The target is MraZ, a bacterial transcriptional regulator, and the binder is a nanobody.

Target sequence: MLMSGSENNAPVYYNSLYRHGVDDKRRLQIPAKWRSASEEAFTVILWPNGARRDAYLLVLPPEPMQALIAKLKSMPYSDPTADSLRRLLGKKSDQVSVDKSGRICLPEMITKAAGIEKEAVLVGSWDRFEIWNPERYEQASVVDDALAAEAFKLI

Starting nanobody: QVQLQESGGGLVQAGGSLRLSCAASGRTDGINVIGWFRQAPGTEREFVAAIDAGDGDTYYADSVKGRFTISIDKAKNTVYLQMNSLKPEDTAVYYCAARVTTELGYRSYYWGQGTQVTVSS

Predicted complex (target, then binder):
């Protein structure tokens, strides 16, 4: 139980893009570089809310999830964004852990809503990652690539 | 929570003009960029033009520079695409798209239903 470990506390950075199959029990391989020695659980969230053709699975390790919770706690209860987020987290999220084979089991309802069937694209976003239907990801990439100059303005 | 509705498509002769509109409703305060994309049958959806909702900077695909102009009326939450000197190769379904990025960096993408533009020779 000791605090062993600066090596166990090293941050995981979610870089790169991976394409993997999803098996018939909704298991999906997580890249080895994205797995923490601490075996932390991920929170998987249908994003954005609703059954939409642009929805995907937002995957938050504990630290980004705590940041989201902290943001929610800082907002007035009457704030419509805070209300929507509470409902999303109540209905359209689940926690998953990486199994001994390096896979996670995707929650059935939100995975179906994200349009994920037999293949998925895993997209790193530095402190978190996303899991996409491949076709939806290609459409989002068109928008992102076209707007790349705008993204660099924010750095 | 953003809804986009395109209008203004139709049939026009080559050399003619059309103006497309994209009305945004819902939680539009988070839109950081909004723009137009098009798709002809048998092709991939391609970028046409975009505008930064904050500073108003505009971006154009090379194929439309000098002929198309994007603009925004912030009071109406409406983005316009003025299309001049139209060519048969501009024939496509035109889609409005917006990207919303939250304070914590979560991205959402919104697409309209599309409006048909047909340019006859």
């Amino acid at each position: 139980m000791l605090m062993s470990g600066s090596e166990n506390n090293a941050p995981v950075y979610y870089n790169s893009l991976y394409r993997h199959g999803v098996d018939d029990k909704r298991r999906l391989q997580i890249p080895a570089k994205w797995r923490s020695a601490s075996e932390e659980a991920f929170t998987v969230i249908l994003w954005p809310n609703g059954a939409r053709r642009d929805a995907y699975l937002l995957v938050l390790p504990p630290e980004p999830m705590q940041a989201l919770i902290a943001k929610l706690k800082s907002m007035p209860y009457s704030d419509p964004t805070a209300d929507s987020l509470r409902r999303l987290l109540g209905k359209k999220s689940d926690q998953v852990s990486v199994d001994k084979s390096g896979r996670i089991c995707l929650p059935e309802m939100i995975t179906k809503a994200a349009g994920i069937e037999k293949e998925a694209v895993l997209v790193g976003s530095w402190d978190r990652f996303e899991i996409w239907n491949p076709e939806r990801y290609e459409q989002a990439s068109v928008v992102d690539d076209a707007l790349a100059a705008e993204a660099f303005k924010l750095i | 929570q953003v809804q986009l509705q395109e209008s203004g498509g139709g049939l026009v002769q080559a050399g003619g003009s059309l103006r497309l509109s994209c009305a945004a409703s819902g939680r539009t305060d988070g839109i950081n960029v909004i723009g137009w994309f098009r798709q002809a049958p048998g092709t991939e959806r391609e970028f046409v033009a975009a505008i930064d909702a904050g500073d108003g900077d505009t971006y154009y695909a090379d194929s439309v520079k000098g002929r198309f102009t994007i603009s925004i009326d912030k009071a109406k939450n409406t983005v316009y695409l003025q299309m001049n000197s139209l060519k048969p190769e501009d024939t496509a379904v035109y889609y409005c798209a917006a990207r919303v990025t939250t304070e914590l960096g979560y991205r959402s993408y919104y697409w309209g239903q599309g409006t048909q533009v047909t340019v006859s020779s």

The site on MraZ includes strands bearing W47, Y56, L58, L60 and E130, a helical patch at A67, L68 and K71, and a helical stretch from Q139 to E150. Residues are numbered sequentially along each chain, not by an antibody scheme. Every structure and binding outcome here is computed rather than measured. Each mutant carries one or two swaps in the nanobody and is compared with the running best, initially the starting sequence.

Determine whether predicted binding rises after T102→P and Y106→W.

Prediction: No, it falls steeply. In the binder's CDR3 loop, T102 only grazes the target's W47, while Y106 lies against target W47, L58, L60 and R128. The mutant cannot be placed reliably, so its contacts are unknown. Proline may constrain the loop, or tryptophan may crowd its neighbours. Neither swap is kept.

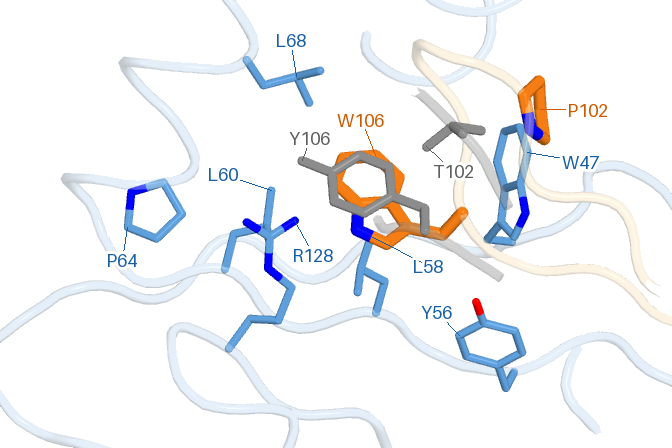
Y106→W and T102→P near target W47, L58, L60 and R128, with old side chains gray, new ones orange and target residues blue. Here and below, any dashes link polar atoms that lie close in one sampled model; some don't hold up in repeat predictions, and the text doesn't count them.

Is the Y59→I mutant expected to bind less well than the running best?

Prediction: No, about as well. The binder's Y59, in CDR2, brushes the target's E150, and isoleucine rests against it more fully. A hydrocarbon side chain offers nothing to that negative charge, which may explain why closer contact brings no clear gain. The starting sequence stays.

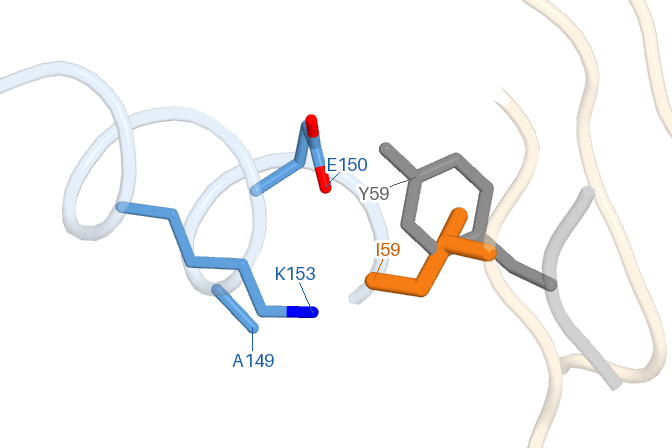
Y59→I beside target A149, E150 and K153.

True or false: R107→I with S108→Y would cost the binder some predicted binding.

Prediction: True, much is lost. In CDR3, R107 forms a salt bridge with the target's E130 and a backbone hydrogen bond to target Y56, while S108 hydrogen-bonds to target W47. Isoleucine cannot pair with a charge, and tyrosine needs far more room than serine. Either could be responsible, but no dependable complex emerges to inspect. Both are dropped.

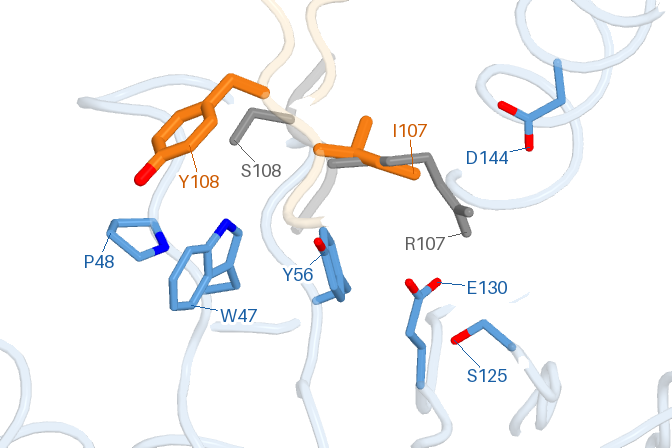
R107→I and S108→Y near target W47, P48, Y56 and E130.

Determine whether V33→F raises predicted binding.

Prediction: Yes, it rises greatly. The binder's V33, in CDR1, reaches only the target's L147, whereas phenylalanine spans both V143 and L147. These sit one helical turn apart, and the larger ring probably buries more of their nonpolar surface. Binder T102 also settles against target W47. This mutant becomes the running best.

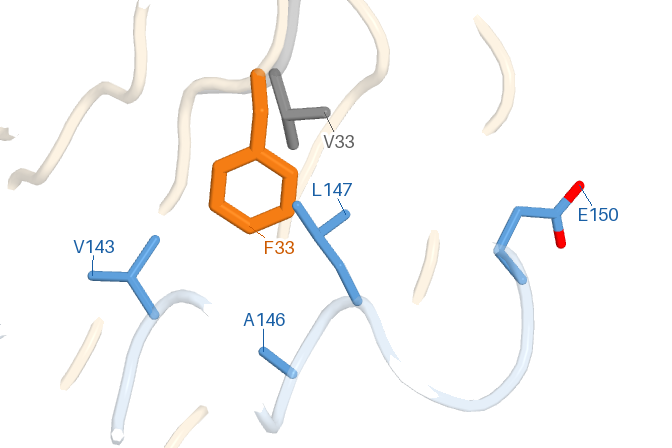
V33→F beside target V143, A146, L147 and E150.

Is the mutant with R27→Y and R99→Y expected to bind less well than the running best?

Prediction: Yes, far less well. Binder position 27, in CDR1, has no lasting contact with MraZ before or after. In CDR3, R99 pairs with the target's D144 and leans on L147; tyrosine gives up both and touches target V143 instead. The lost salt bridge is the likelier cause, though the swaps are not tested separately. Neither is kept.

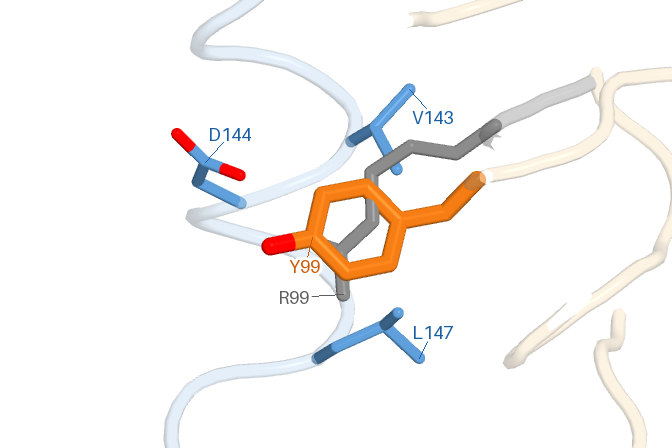
R99→Y near target V143, D144 and L147.

True or false: Y59→R with R99→K would cost the binder some predicted binding.

Prediction: False, it gains binding. The binder's Y59 rests only on the target's E150, while arginine lies along L147 and E150 and hydrogen-bonds to the backbone of target A146. Its positive charge plausibly suits this acidic spot. Binder K99 keeps the salt bridge to target D144 but gives up the L147 contact. The credit belongs to the pair, and both swaps join F33 in the running best.

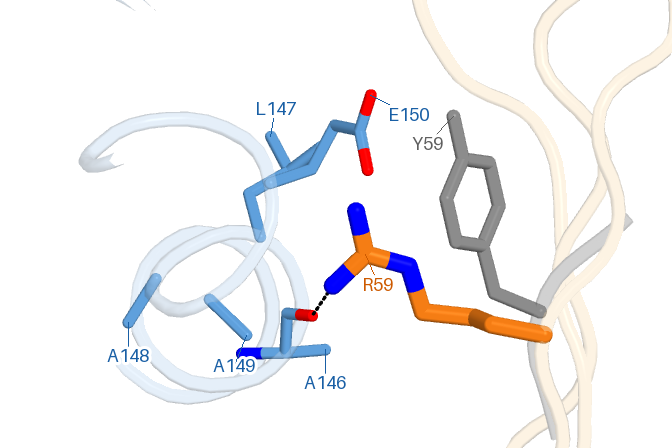
Y59→R beside target A146, L147 and E150.

Determine whether predicted binding rises after Y109→V and Y110→W.

Prediction: No, it drops sharply. The binder's Y109, in CDR3, nestles among target W132, A140, V143 and D144, hydrogen-bonding to the last. Valine retains only V143 of these and makes backbone hydrogen bonds to target N49 and G50. Binder position 110, previously just skimming target P48 and D54, now meets G50. These additions apparently cannot replace the ring and hydroxyl of Y109, though the tryptophan may also hurt. The running best stands.

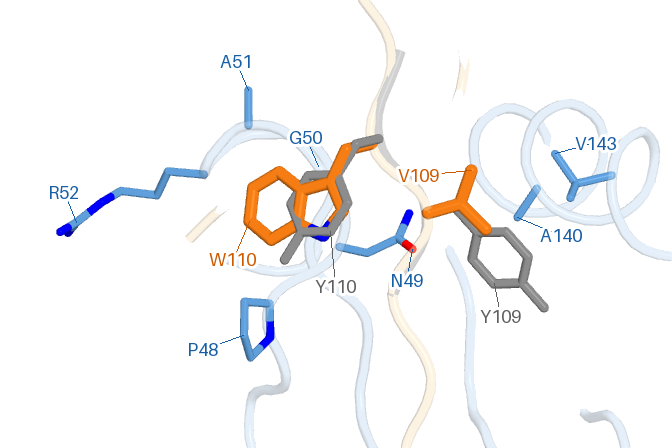
Y109→V and Y110→W near target P48, N49, G50, A140 and V143.

Is the L104→D mutant expected to bind less well than the running best?

Prediction: Yes, much less well. The binder's L104, in CDR3, fits against target A67, L68 and K71. Aspartate gains a salt bridge to K71 but loses A67, L68 and a backbone hydrogen bond to target R128. Binder E103 also loses its own bridge to K71, so one ion pair seems merely to replace another while nonpolar contact disappears. Leucine stays.

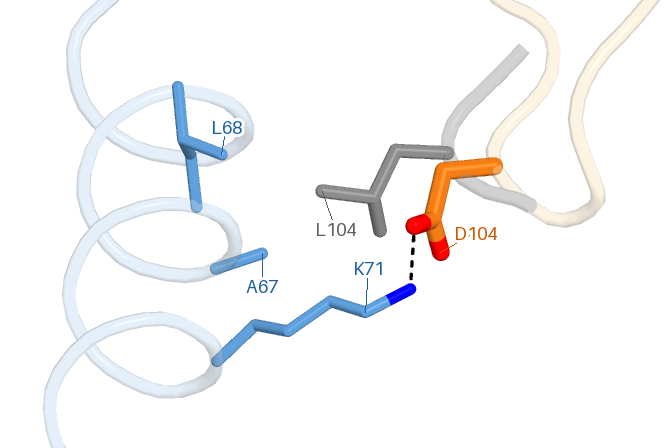
L104→D beside target A67, L68 and K71.

True or false: R59→Y with R107→Y would weaken predicted binding.

Prediction: True, by a wide margin. The binder's R59 hydrogen-bonds to the backbone of target A146, and R107 now engages target S125 as well as Y56 and E130. The mutant yields no trustworthy arrangement on MraZ. Removing positive charges near target E150 and E130 is a plausible cause, though the blame cannot be divided. Both arginines remain.

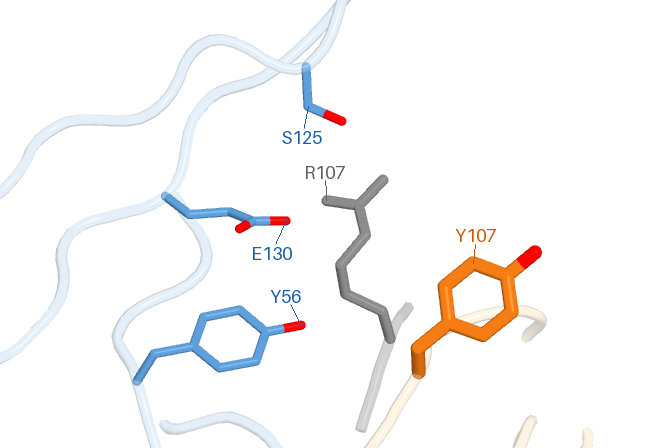
R107→Y near target Y56, S125 and E130.

Determine whether Y106→W with Y110→A raises predicted binding.

Prediction: No, it falls. The binder's Y106 sits among target W47, L58, L60 and L68. Tryptophan reaches target I45 and L89 but leaves L60, and binder S108 loses its hydrogen bond to target W47. Binder position 110 makes only glancing contact either way. The larger ring may fit less well, or Y110 may help support the loop. This loss is milder than when Y106→W accompanies T102→P, which casts suspicion on proline, although the parent sequences differ. Neither swap is adopted.

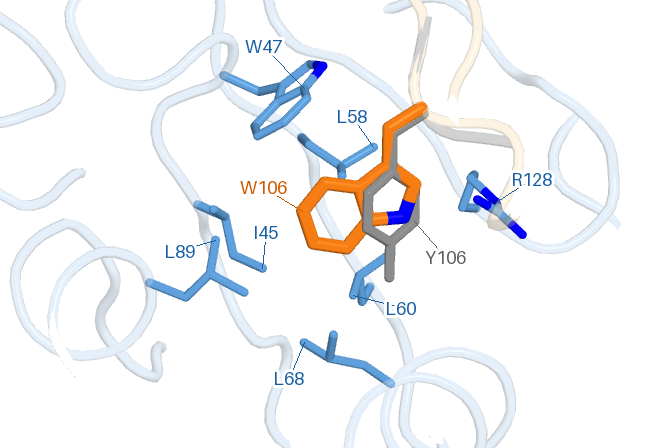
Y106→W among target I45, W47, L58, L60, L68 and L89.

Is the mutant with D57→E and L104→Y expected to bind less well than the running best?

Prediction: Yes, far less well. Binder position 57, in CDR2, remains an acid near the target's similarly charged E150. Tyrosine at binder position 104 keeps target K71 and R128 but loses A67 and L68, and the bridge from binder E103 to K71 breaks. The ring may be the wrong shape for leucine's niche, though D57→E could contribute. Both are discarded.

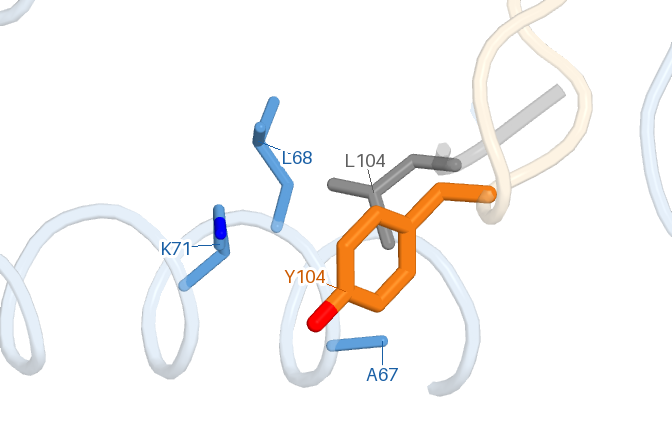
L104→Y beside target A67, L68 and K71.

True or false: F33→I with S108→Y would cost the binder some predicted binding.

Prediction: True, a great deal. Isoleucine at binder position 33 keeps target L147 but loses V143, echoing the original valine. Tyrosine at binder position 108 trades serine's hydrogen bond to target W47 for contact with W47 and P48. Binder D52 and D55 also come near the target's E150, where they may be repelled. Either swap could drive the loss, and neither is kept.

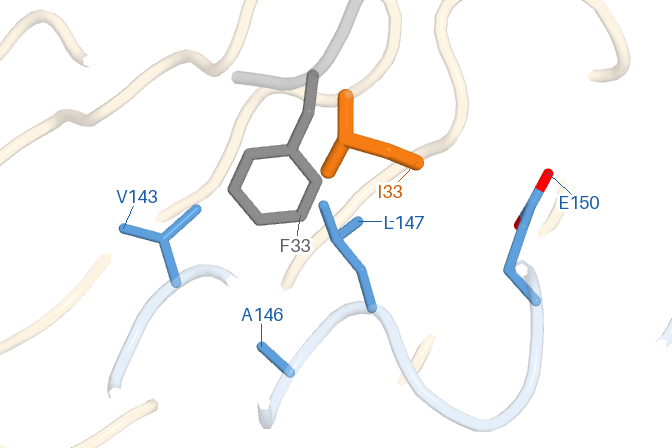
F33→I beside target V143, A146, L147 and E150.

Determine whether predicted binding rises after F33→V and S108→P.

Prediction: No, it falls steeply, and the binder's placement becomes uncertain. Valine undoes the beneficial swap that lets binder position 33 cover both target V143 and L147. Proline at binder position 108 lacks the hydroxyl serine can offer target W47 and may distort CDR3, but its share is unknown. The running best is unchanged.

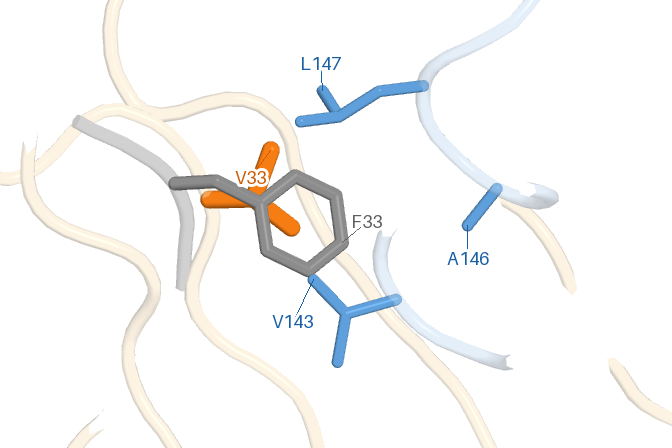
F33→V near target V143, A146 and L147.

Is the L104→E mutant expected to bind less well than the running best?

Prediction: Yes, much less well. Glutamate at binder position 104 pairs with the target's K71 and preserves the backbone hydrogen bond to R128, yet loses target A67 and L68. Aspartate and tyrosine lose that same pair, suggesting that leucine's nonpolar fit matters more than a salt bridge here. L104 is retained.

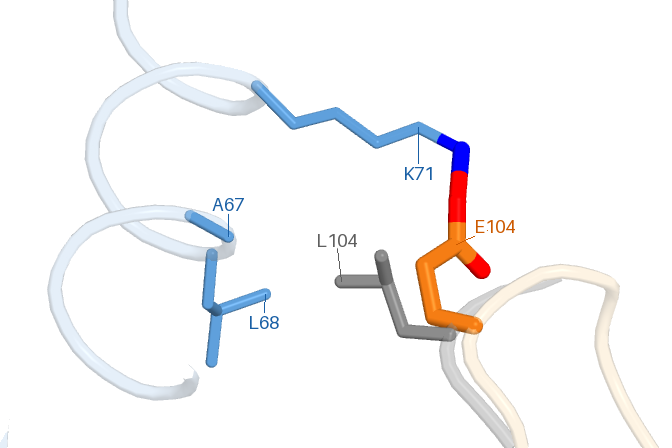
L104→E beside target A67, L68 and K71.

True or false: Y106→L would weaken predicted binding.

Prediction: True, and the loss is large. Leucine at binder position 106 still touches target W47 and L58 but no longer reaches L60 or L68. Neighbouring binder residues T102, E103 and L104 lose contacts too. Being hydrophobic seems insufficient, and tyrosine's size and shape probably help seat the whole loop. Y106 stays.

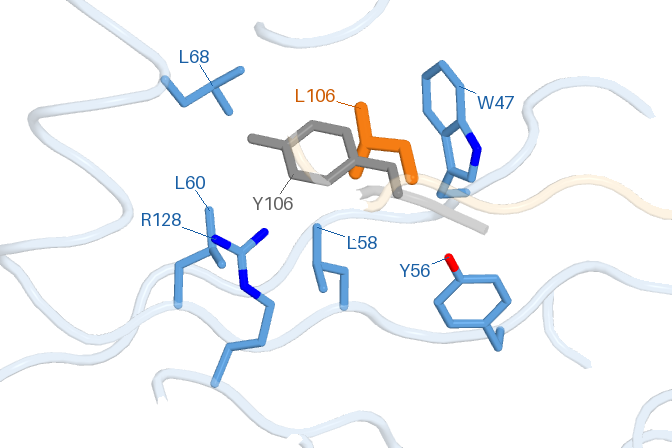
Y106→L among target W47, L58, L60 and L68.

Determine whether R59→Y with R107→K raises predicted binding.

Prediction: No, it falls. Tyrosine at binder position 59 keeps target E150 but loses L147 and the hydrogen bond to A146. Lysine at binder position 107 keeps the backbone bond to target Y56 but engages neither S125 nor E130. The loss is milder than for R59→Y with R107→Y, so lysine is the better substitute, perhaps for its charge or flexibility. Neither swap is kept.

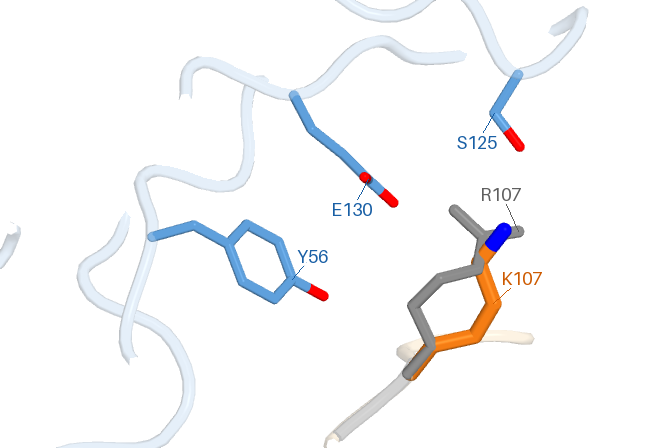
R107→K near target Y56, S125 and E130.

The best design overall carries V33→F, Y59→R and R99→K. It is predicted to bind far better than the start, with a confidently modelled interface.

Final nanobody: QVQLQESGGGLVQAGGSLRLSCAASGRTDGINFIGWFRQAPGTEREFVAAIDAGDGDTRYADSVKGRFTISIDKAKNTVYLQMNSLKPEDTAVYYCAAKVTTELGYRSYYWGQGTQVTVSS

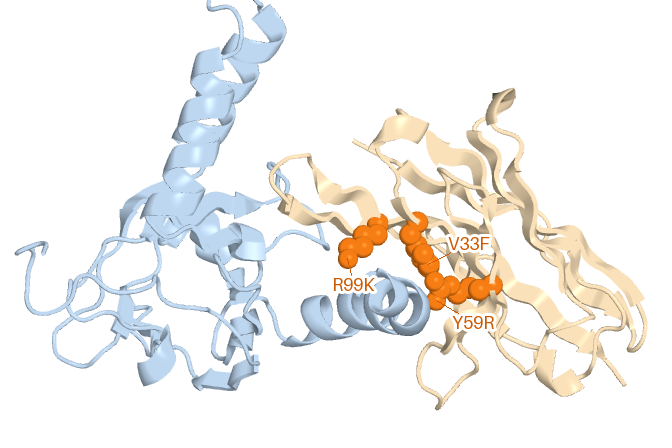
The whole final complex, with MraZ pale blue, the nanobody pale orange and the side chains that differ from the start as orange spheres.

Against MraZ, the predictions favor well-fitted hydrophobic side chains flanked by complementary charges. Single swaps give the firmest support to three binder positions: phenylalanine at 33 across target V143 and L147, leucine at 104 against target A67 and L68, and tyrosine at 106 among target W47, L58, L60 and L68. The binder's framework residues F37, F47 and W111, never varied, add nonpolar contact along target V142, V143 and A146.

Paired swaps suggest, less firmly, that the binder should offer arginine at 59 near target A146 and E150, a positive charge at 99 for target D144, arginine at 107 for target E130 and S125, serine at 108 for target W47, and tyrosine at 109 for target W132, V143 and D144. The predictions disfavor acids at binder position 104 and smaller aliphatic replacements for the rings at 33 and 106. They also caution against proline at binder positions 102 and 108, and against giving up the positive charges that face the target's acids.